# Fitting a nanobody to a YqcC-like domain

This site on the YqcC-like domain-containing protein mixes aromatic and proline side chains with acidic and basic ones, spread over loops and short stretches of helix. A binder has to cover the greasy parts without leaving nearby charges or backbone groups cut off from water and unpaired. All structures and binding effects here are computed, so however reasonable they look, none is a measurement.

Target sequence: MNTENQVRQILEDIEQAMRDEKLWHATPPEAEAFESKEPFSVDTMSAEQWLQWVLVPRMYALLEAQAPLPTRFAITPYFEVAMPEALRLLSQLQRLDDLLNIED

Starting nanobody: EVQLVESGGGLVQPGGSLRLSCAASGRTSSIDKYGWFRQAPGKGRELVASIDVDDGRTYYPDSVEGRFTISRDNAKRMVYLQMNSLRAEDTAVYYCAAFRWIDNIPDFLYWGQGTQVTVSS

Predicted starting complex, target first:
Amino acid sequence: MNTENQVRQILEDIEQAMRDEKLWHATPPEAEAFESKEPFSVDTMSAEQWLQWVLVPRMYALLEAQAPLPTRFAITPYFEVAMPEALRLLSQLQRLDDLLNIED
Amino acid sequence: EVQLVESGGGLVQPGGSLRLSCAASGRTSSIDKYGWFRQAPGKGRELVASIDVDDGRTYYPDSVEGRFTISRDNAKRMVYLQMNSLRAEDTAVYYCAAFRWIDNIPDFLYWGQGTQVTVSS
Repeated sequence: MNTENQVRQILEDIEQAMRDEKLWHATPPEAEAFESKEPFSVDTMSAEQWLQWVLVPRMYALLEAQAPLPTRFAITPYFEVAMPEALRLLSQLQRLDDLLNIED
Repeated sequence: EVQLVESGGGLVQPGGSLRLSCAASGRTSSIDKYGWFRQAPGKGRELVASIDVDDGRTYYPDSVEGRFTISRDNAKRMVYLQMNSLRAEDTAVYYCAAFRWIDNIPDFLYWGQGTQVTVSS
């Protein structure tokens, strides 16, 4: 399975884990929240909002366009303590970090 | 690859000051932003300062605005966090981070190993 297919699988698993933990919501943040210039949109979004409404859609867009995927990807530490009960989600985020953090 | 090493943490009384340092090494030319995050026990990592490499624009959340200052010495490849008027709630492990940020997701992201700051009376 190539990297792109593995990323698609992980993104599906992230969505499922978020639904199981009741972190996946139907209502997006206000439009202004998406104009943040800060890491993880920390000034306008919660961690789960950034994951659902920024990271996941952007990754799918990169895959659809066959564009380069991120490298040196290390987002799991940001989520680890904010969501200590979301063990399945943290596991999937770690899979994504590991897959996209191969280059030395 | 980029390596970040923090230093300068320690025990300090409320109202005191500390200066944290972050030494960056390796291929730093592609980094467009540095940040300091902190992680208190039982909480996630909180951004407390960021600085853009290109224009020096800084950001601070309300919790530290006016008390913390991020700065860089490009020639020494150092990033600093000056922390003044420290409070008990500032107790945390402080991490330096470096990233290139494209379309609100990281293209790459590096974390240091962290340095402990304890504010206690």

Numbering runs sequentially along each chain, with no antibody scheme, and residues belong to the nanobody unless marked as the target's. Each variant is compared with the baseline, meaning the best design so far.

## CDR3 across the target's loops and helix

The first variant is Phe99Ser + Asp107Glu. Phe99 rests on target Pro39, while Asp107 makes a backbone-to-backbone hydrogen bond with target Thr71. The pair is predicted to boost binding and becomes the baseline. Ser99 has no lasting target contact, and Glu107 keeps the same backbone bond. The contacts don't explain the gain, and neither change can be credited alone.

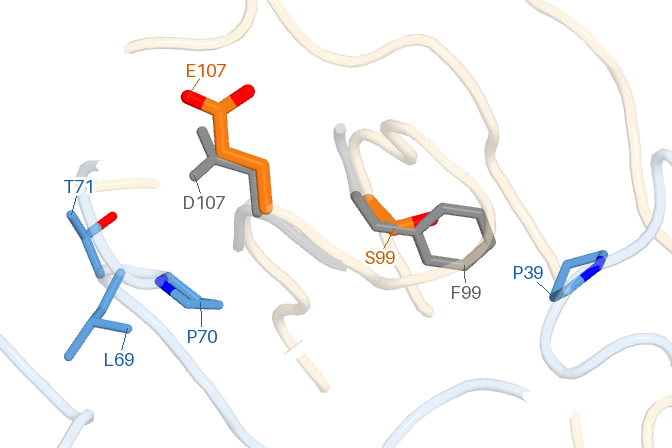
Asp107Glu and Phe99Ser near target Pro39 and Thr71, with old side chains in gray, new ones in orange and target residues in blue. Each close-up shows one of several predicted models, with close polar atoms joined by dashes; a bond that most other predictions lack is treated as absent in the text.

Ile105Val trims one carbon from a side chain lying against target Trp50, Leu55 and Arg58. Predicted affinity is lower, so Ile105 stays. Valine touches target Val54, Leu55 and Arg58 but misses the tryptophan. Elsewhere, Asn104 gains a hydrogen bond to target Ser41 and Phe37 loses contact with target Tyr78. Isoleucine's extra reach probably fills this helical surface better.

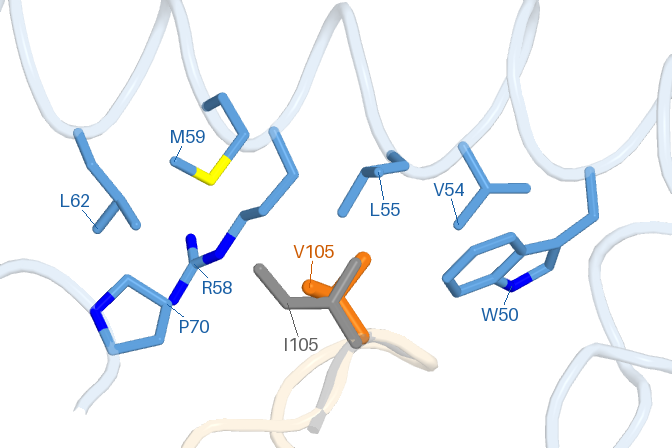
Ile105Val beside target Trp50, Val54, Leu55 and Arg58.

## CDR2 and the target's acidic loop

Arg57Leu replaces the arginine that forms a salt bridge with target Glu38. This is predicted to diminish binding sharply, and the change is dropped. The variant cannot be placed reliably on the target, so its contacts are unknown. The likely cost is the lost charge pair, since leucine offers a carboxylate neither charge nor hydrogen bonds.

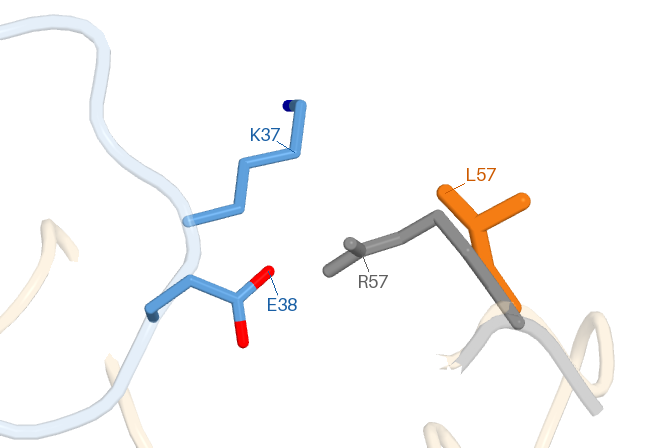
Arg57Leu with target Lys37 and Glu38.

## The central CDR3 contacts

In Arg27Asn + Pro106Phe, the CDR1 arginine being replaced touches target Asp104, and the proline sits against target Trp50 and Phe73. Predicted affinity is far lower, and the baseline stands. No dependable binding mode emerges. Phenylalanine may be too bulky for the proline's niche, although the CDR1 change could also contribute.

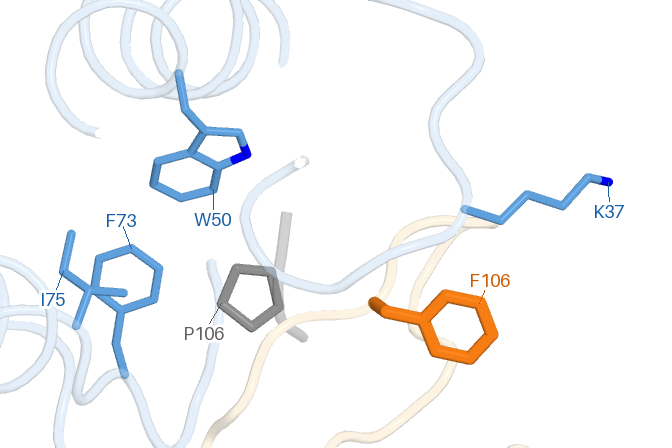
Pro106Phe overlaid on the earlier pose, near target Trp50, Phe73 and Ile75.

Next comes Trp101Met + Asp103Arg + Glu107Asp + Phe108Tyr. Trp101 covers target Pro39 and Phe40, Asp103 forms a salt bridge with target Arg58, Glu107 pairs its backbone with target Thr71, and Phe108 leans on target Arg72. The set is predicted to diminish binding greatly and is discarded. The complex is too uncertain to read. Asp103Arg is a reasonable suspect because it would turn attraction into repulsion, but it is not tested alone.

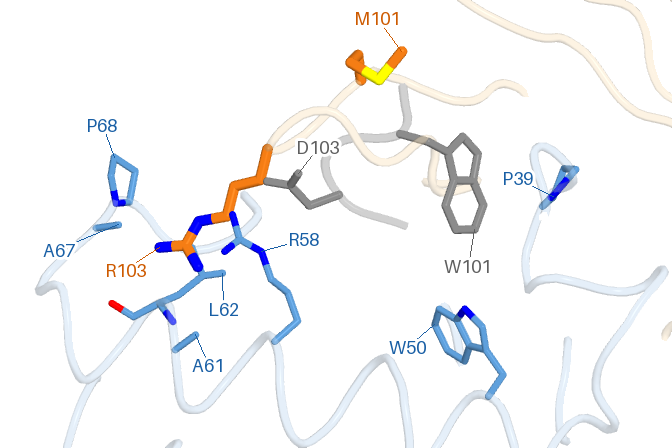
Asp103Arg and Trp101Met superimposed on the earlier pose, with target Pro39, Trp50 and Arg58.

Trp101Met + Leu109Asp alters two residues that touch target Phe40. Trp101 also meets target Pro39, and Leu109 shares a backbone hydrogen bond with target Arg72. Predicted affinity is much lower, so neither change is kept. There is no trustworthy structure to inspect, but putting a carboxylate against a phenyl ring would strip away its water with little in return.

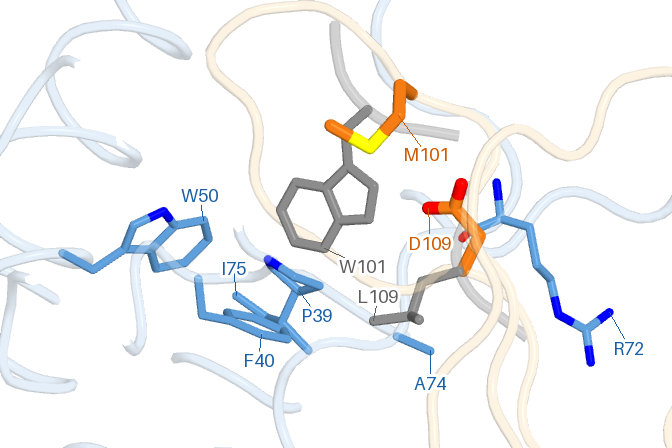
Leu109Asp and Trp101Met placed on the earlier pose, beside target Pro39, Phe40 and Arg72.

Arg57Lys + Asp103Met + Asn104Ser + Ile105Gly spans CDR2 and CDR3. Arg57 and Asp103 form salt bridges with target Glu38 and Arg58, respectively. Asn104 hydrogen-bonds through its backbone to target Trp50, and Ile105 lies along that same helix. The combination is predicted to diminish binding severely and is set aside. Its placement is unresolved. Losing both the acid and the isoleucine's packing could loosen the grip on the helix, though the four effects cannot be separated.

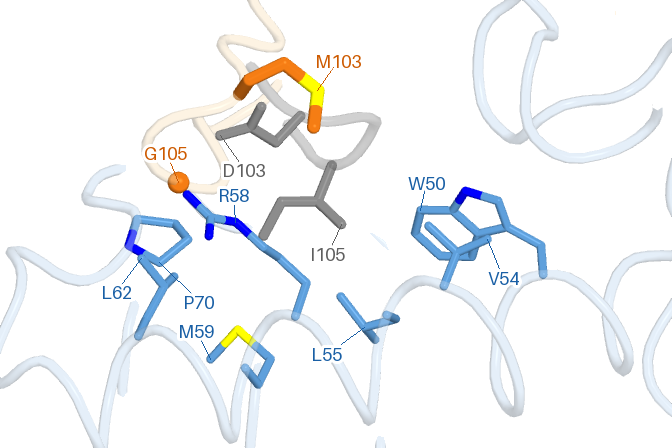
Ile105Gly and Asp103Met mapped onto the earlier pose, with target Trp50, Val54, Leu55 and Arg58.

Glu107Gln removes a charge while keeping nearly the same shape, at a residue whose contact is a backbone bond to target Thr71. Predicted affinity is higher, and Gln107 joins the baseline. That bond persists, while framework Arg45 gains a backbone hydrogen bond with target Pro77 and Phe37 loses contact with target Tyr78. The glutamate has no salt bridge to the target, so a neutral amide may simply be cheaper to bring into the interface.

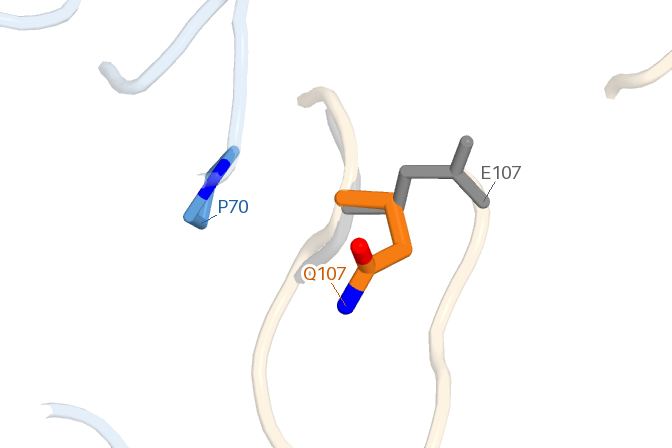
Glu107Gln next to target Pro70.

Ser99Phe restores the original ring where serine makes no consistent target contact. It is predicted to diminish binding strongly, so Ser99 remains. The variant has no well-defined bound arrangement. A small residue may leave CDR3 room to settle, but the starting design does dock with Phe99, so the size of the penalty probably depends on context, here the residue at 107.

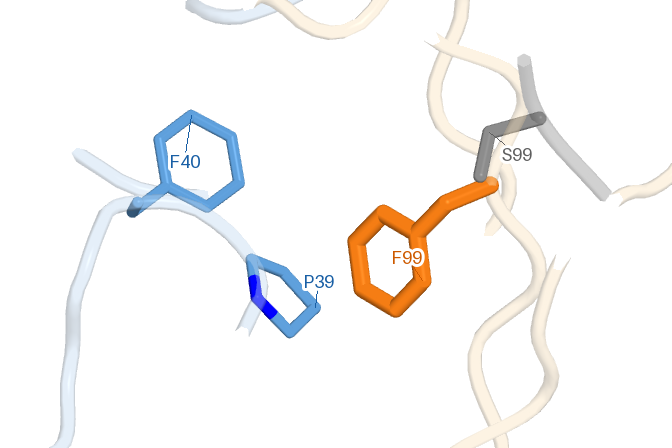
Ser99Phe near target Pro39 and Phe40.

Leu109Ala shortens a residue that contacts target Phe40 and Ile75 and pairs its backbone with target Arg72. The result is far lower predicted affinity, and leucine is retained. No reliable complex is obtained. Alanine could still make the backbone bond, which suggests that the missing hydrophobic bulk is responsible. That also fits the earlier variant containing Leu109Asp.

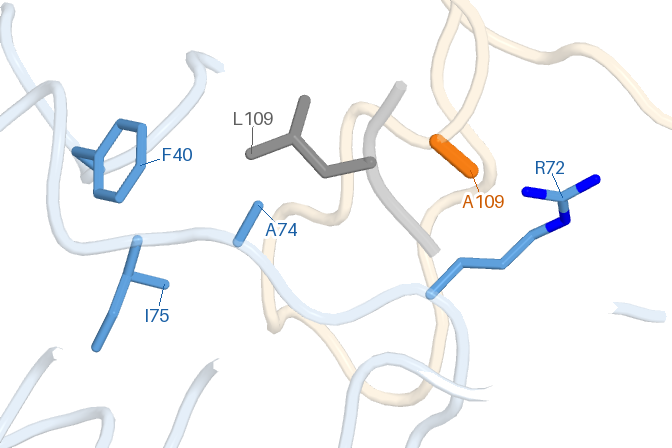
Leu109Ala among target Phe40, Arg72, Ala74 and Ile75.

Asn104Leu exchanges an amide for a hydrocarbon of similar size. The asparagine hydrogen-bonds to target Ser41 and, through its backbone, to target Trp50. The change is predicted to diminish binding substantially and is not carried forward. The new geometry is uncertain, but leucine's side chain cannot form hydrogen bonds, so this position probably prefers a polar group.

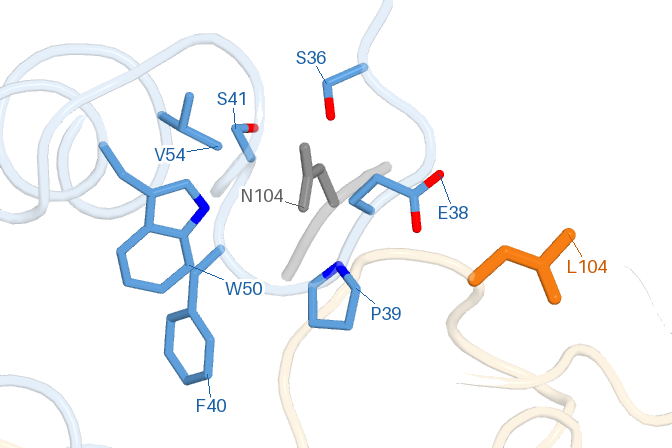
Asn104Leu overlaid on the earlier pose, near target Phe40, Ser41 and Trp50.

## CDR1 and CDR3 around target Arg72 and Phe40

Ser29Asp + Trp101Met + Pro106Val + Phe108Ser changes both loops. Ser29 has no regular target partner, Trp101 covers target Pro39 and Phe40, Pro106 meets target Trp50 and Phe73, and Phe108 rests on target Arg72. Together they are predicted to boost binding greatly, and all four enter the baseline.

The nanobody shifts on the target. Asp29 still has no steady partner, Met101 keeps target Pro39, Val106 contacts target Phe40 and Trp50, and Ser108 hydrogen-bonds to the backbone of target Arg72. That arginine gains a salt bridge with Glu1 and also meets Arg27, despite their like charges. In the framework, Phe37 lets go of target Phe40, and Arg45 of target Pro77.

Shedding two large rings and a rigid proline may let CDR3 seat itself better, but the credit belongs to the group. Trp101Met also appears in two rejected variants, which shows how little a combined result says about any one member.

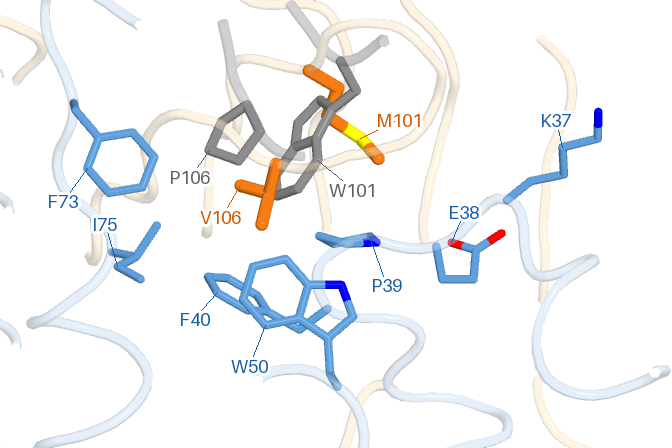
Pro106Val and Trp101Met with target Pro39, Phe40, Trp50 and Phe73.

Consider Ser30Gly + Asp52Tyr + Val106Pro + Leu109Asp. In the shifted pose, Ser30 hydrogen-bonds to target Arg72, CDR2's Asp52 has no stable contact, and Val106 touches target Phe40 and Trp50. Leu109 now lies against target Phe40 and Tyr78, with a backbone bond to target Ala74. Predicted affinity is much lower, leaving the baseline as it is. No convincing docking is found. An acid at 109 is again a plausible cause, though the other changes may share the blame.

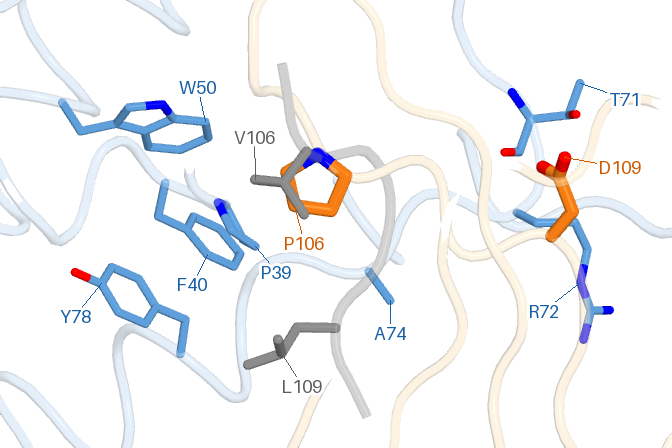
Val106Pro and Leu109Asp near target Phe40, Trp50, Ala74 and Tyr78.

With Asn104Asp + Leu109Ile, the outgoing asparagine only grazes target Ser36 and Lys37, while the leucine engages target Phe40, Tyr78 and Ala74. Predicted affinity is essentially unchanged, so the baseline is kept. Asp104 forms a salt bridge with target Lys37, and Ile109 preserves the leucine's contacts. Trp111 trades target Val81 for target Tyr78, and Glu1 moves away from the like charge of target Glu103. The new salt bridge may only repay the cost of partly dehydrating its charges.

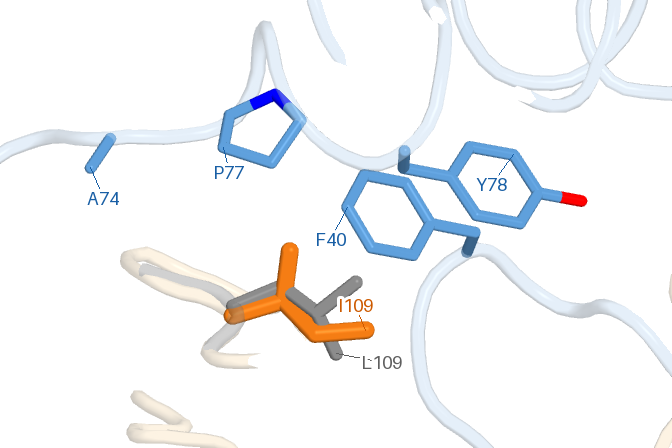
Leu109Ile beside target Phe40, Ala74, Pro77 and Tyr78.

Leu109Ile alone changes the branching of the side chain that meets target Phe40 and Tyr78. It is predicted to leave binding about the same, and Leu109 stays. Isoleucine keeps both ring contacts and the backbone bond to target Ala74, so either isomer seems to supply enough bulk. This also implies that Asn104Asp is roughly neutral in the preceding variant.

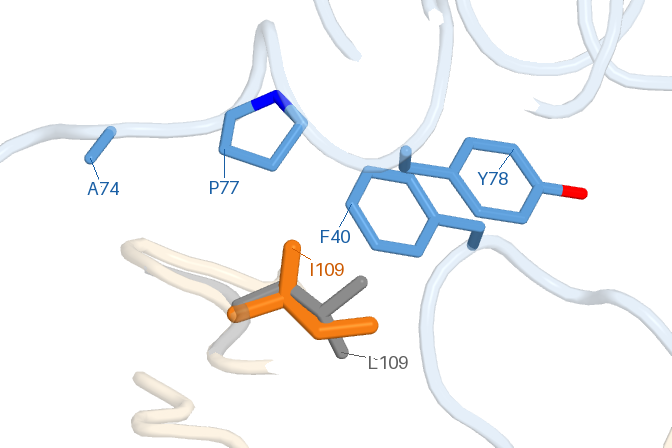
Leu109Ile with target Phe40, Ala74, Pro77 and Tyr78 around it.

Ser30Trp + Val106Trp replaces the serine bonded to target Arg72 and the valine seated on target Phe40 and Trp50. The pair is predicted to diminish binding markedly and is rejected. Trp30 lies against target Arg72 without the hydrogen bond, while Trp106 ends up at target Arg58, Leu62 and Pro70. Ser99, Met101 and Gln107 gain contacts along the target's Glu38 to Phe40 stretch. However, Arg27 loses its packing against target Arg72, Arg100 loses its bond to that residue's backbone, and Ile105 leaves target Val54. Tryptophan may be too large for the valine's seat, echoing the variant with Phe106, although neither ring is tested alone.

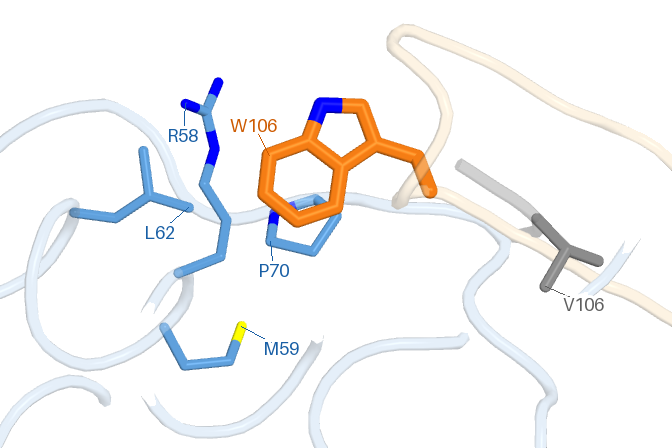
Val106Trp near target Arg58, Met59, Leu62 and Pro70, with the old binder superimposed on the new pose.

## The interface as a whole

The best design carries Ser29Asp + Phe99Ser + Trp101Met + Pro106Val + Asp107Gln + Phe108Ser. Its predicted affinity is far higher than the starting nanobody's, and its interface is modelled with confidence.

Final sequence: EVQLVESGGGLVQPGGSLRLSCAASGRTDSIDKYGWFRQAPGKGRELVASIDVDDGRTYYPDSVEGRFTISRDNAKRMVYLQMNSLRAEDTAVYYCAASRMIDNIVQSLYWGQGTQVTVSS

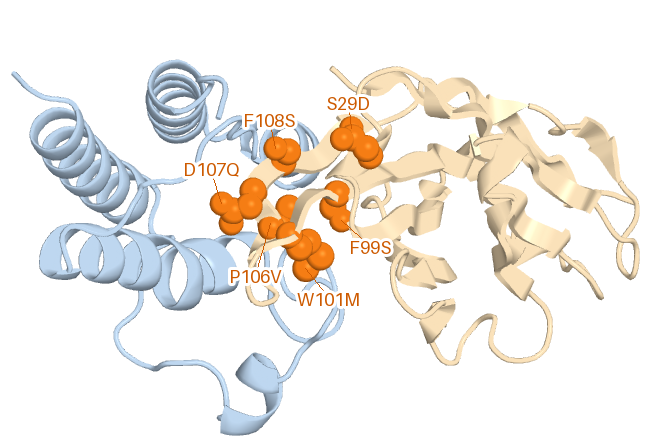
The whole final complex, with the target in pale blue, the binder in pale orange and side chains that differ from the start as orange spheres.

The predictions favor medium-sized aliphatic side chains over this target's nonpolar patches. That means leucine or isoleucine at 109 against target Phe40 and Tyr78, and isoleucine at 105 on the helix. Val106 on target Phe40 and Trp50, Met101 on target Pro39 and Ser108 at the backbone of target Arg72 are favored as part of a set.

Around that core, they favor Arg57 paired with target Glu38, which Lys33 and Ser50 also engage. Asp103 opposite target Arg58 looks worth keeping, though the evidence comes only from combined changes. Position 99 does better with serine than phenylalanine, 104 with a polar residue, and 107 with neutral glutamine than glutamate, while the backbones of 107 and 109 pair with target Ala74.

The predictions argue against removing the charge at 57, shortening 105 or 109, or putting leucine at 104. Less directly, they also disfavor an acid at 109, a positive charge at 103 and a large aromatic ring at 106.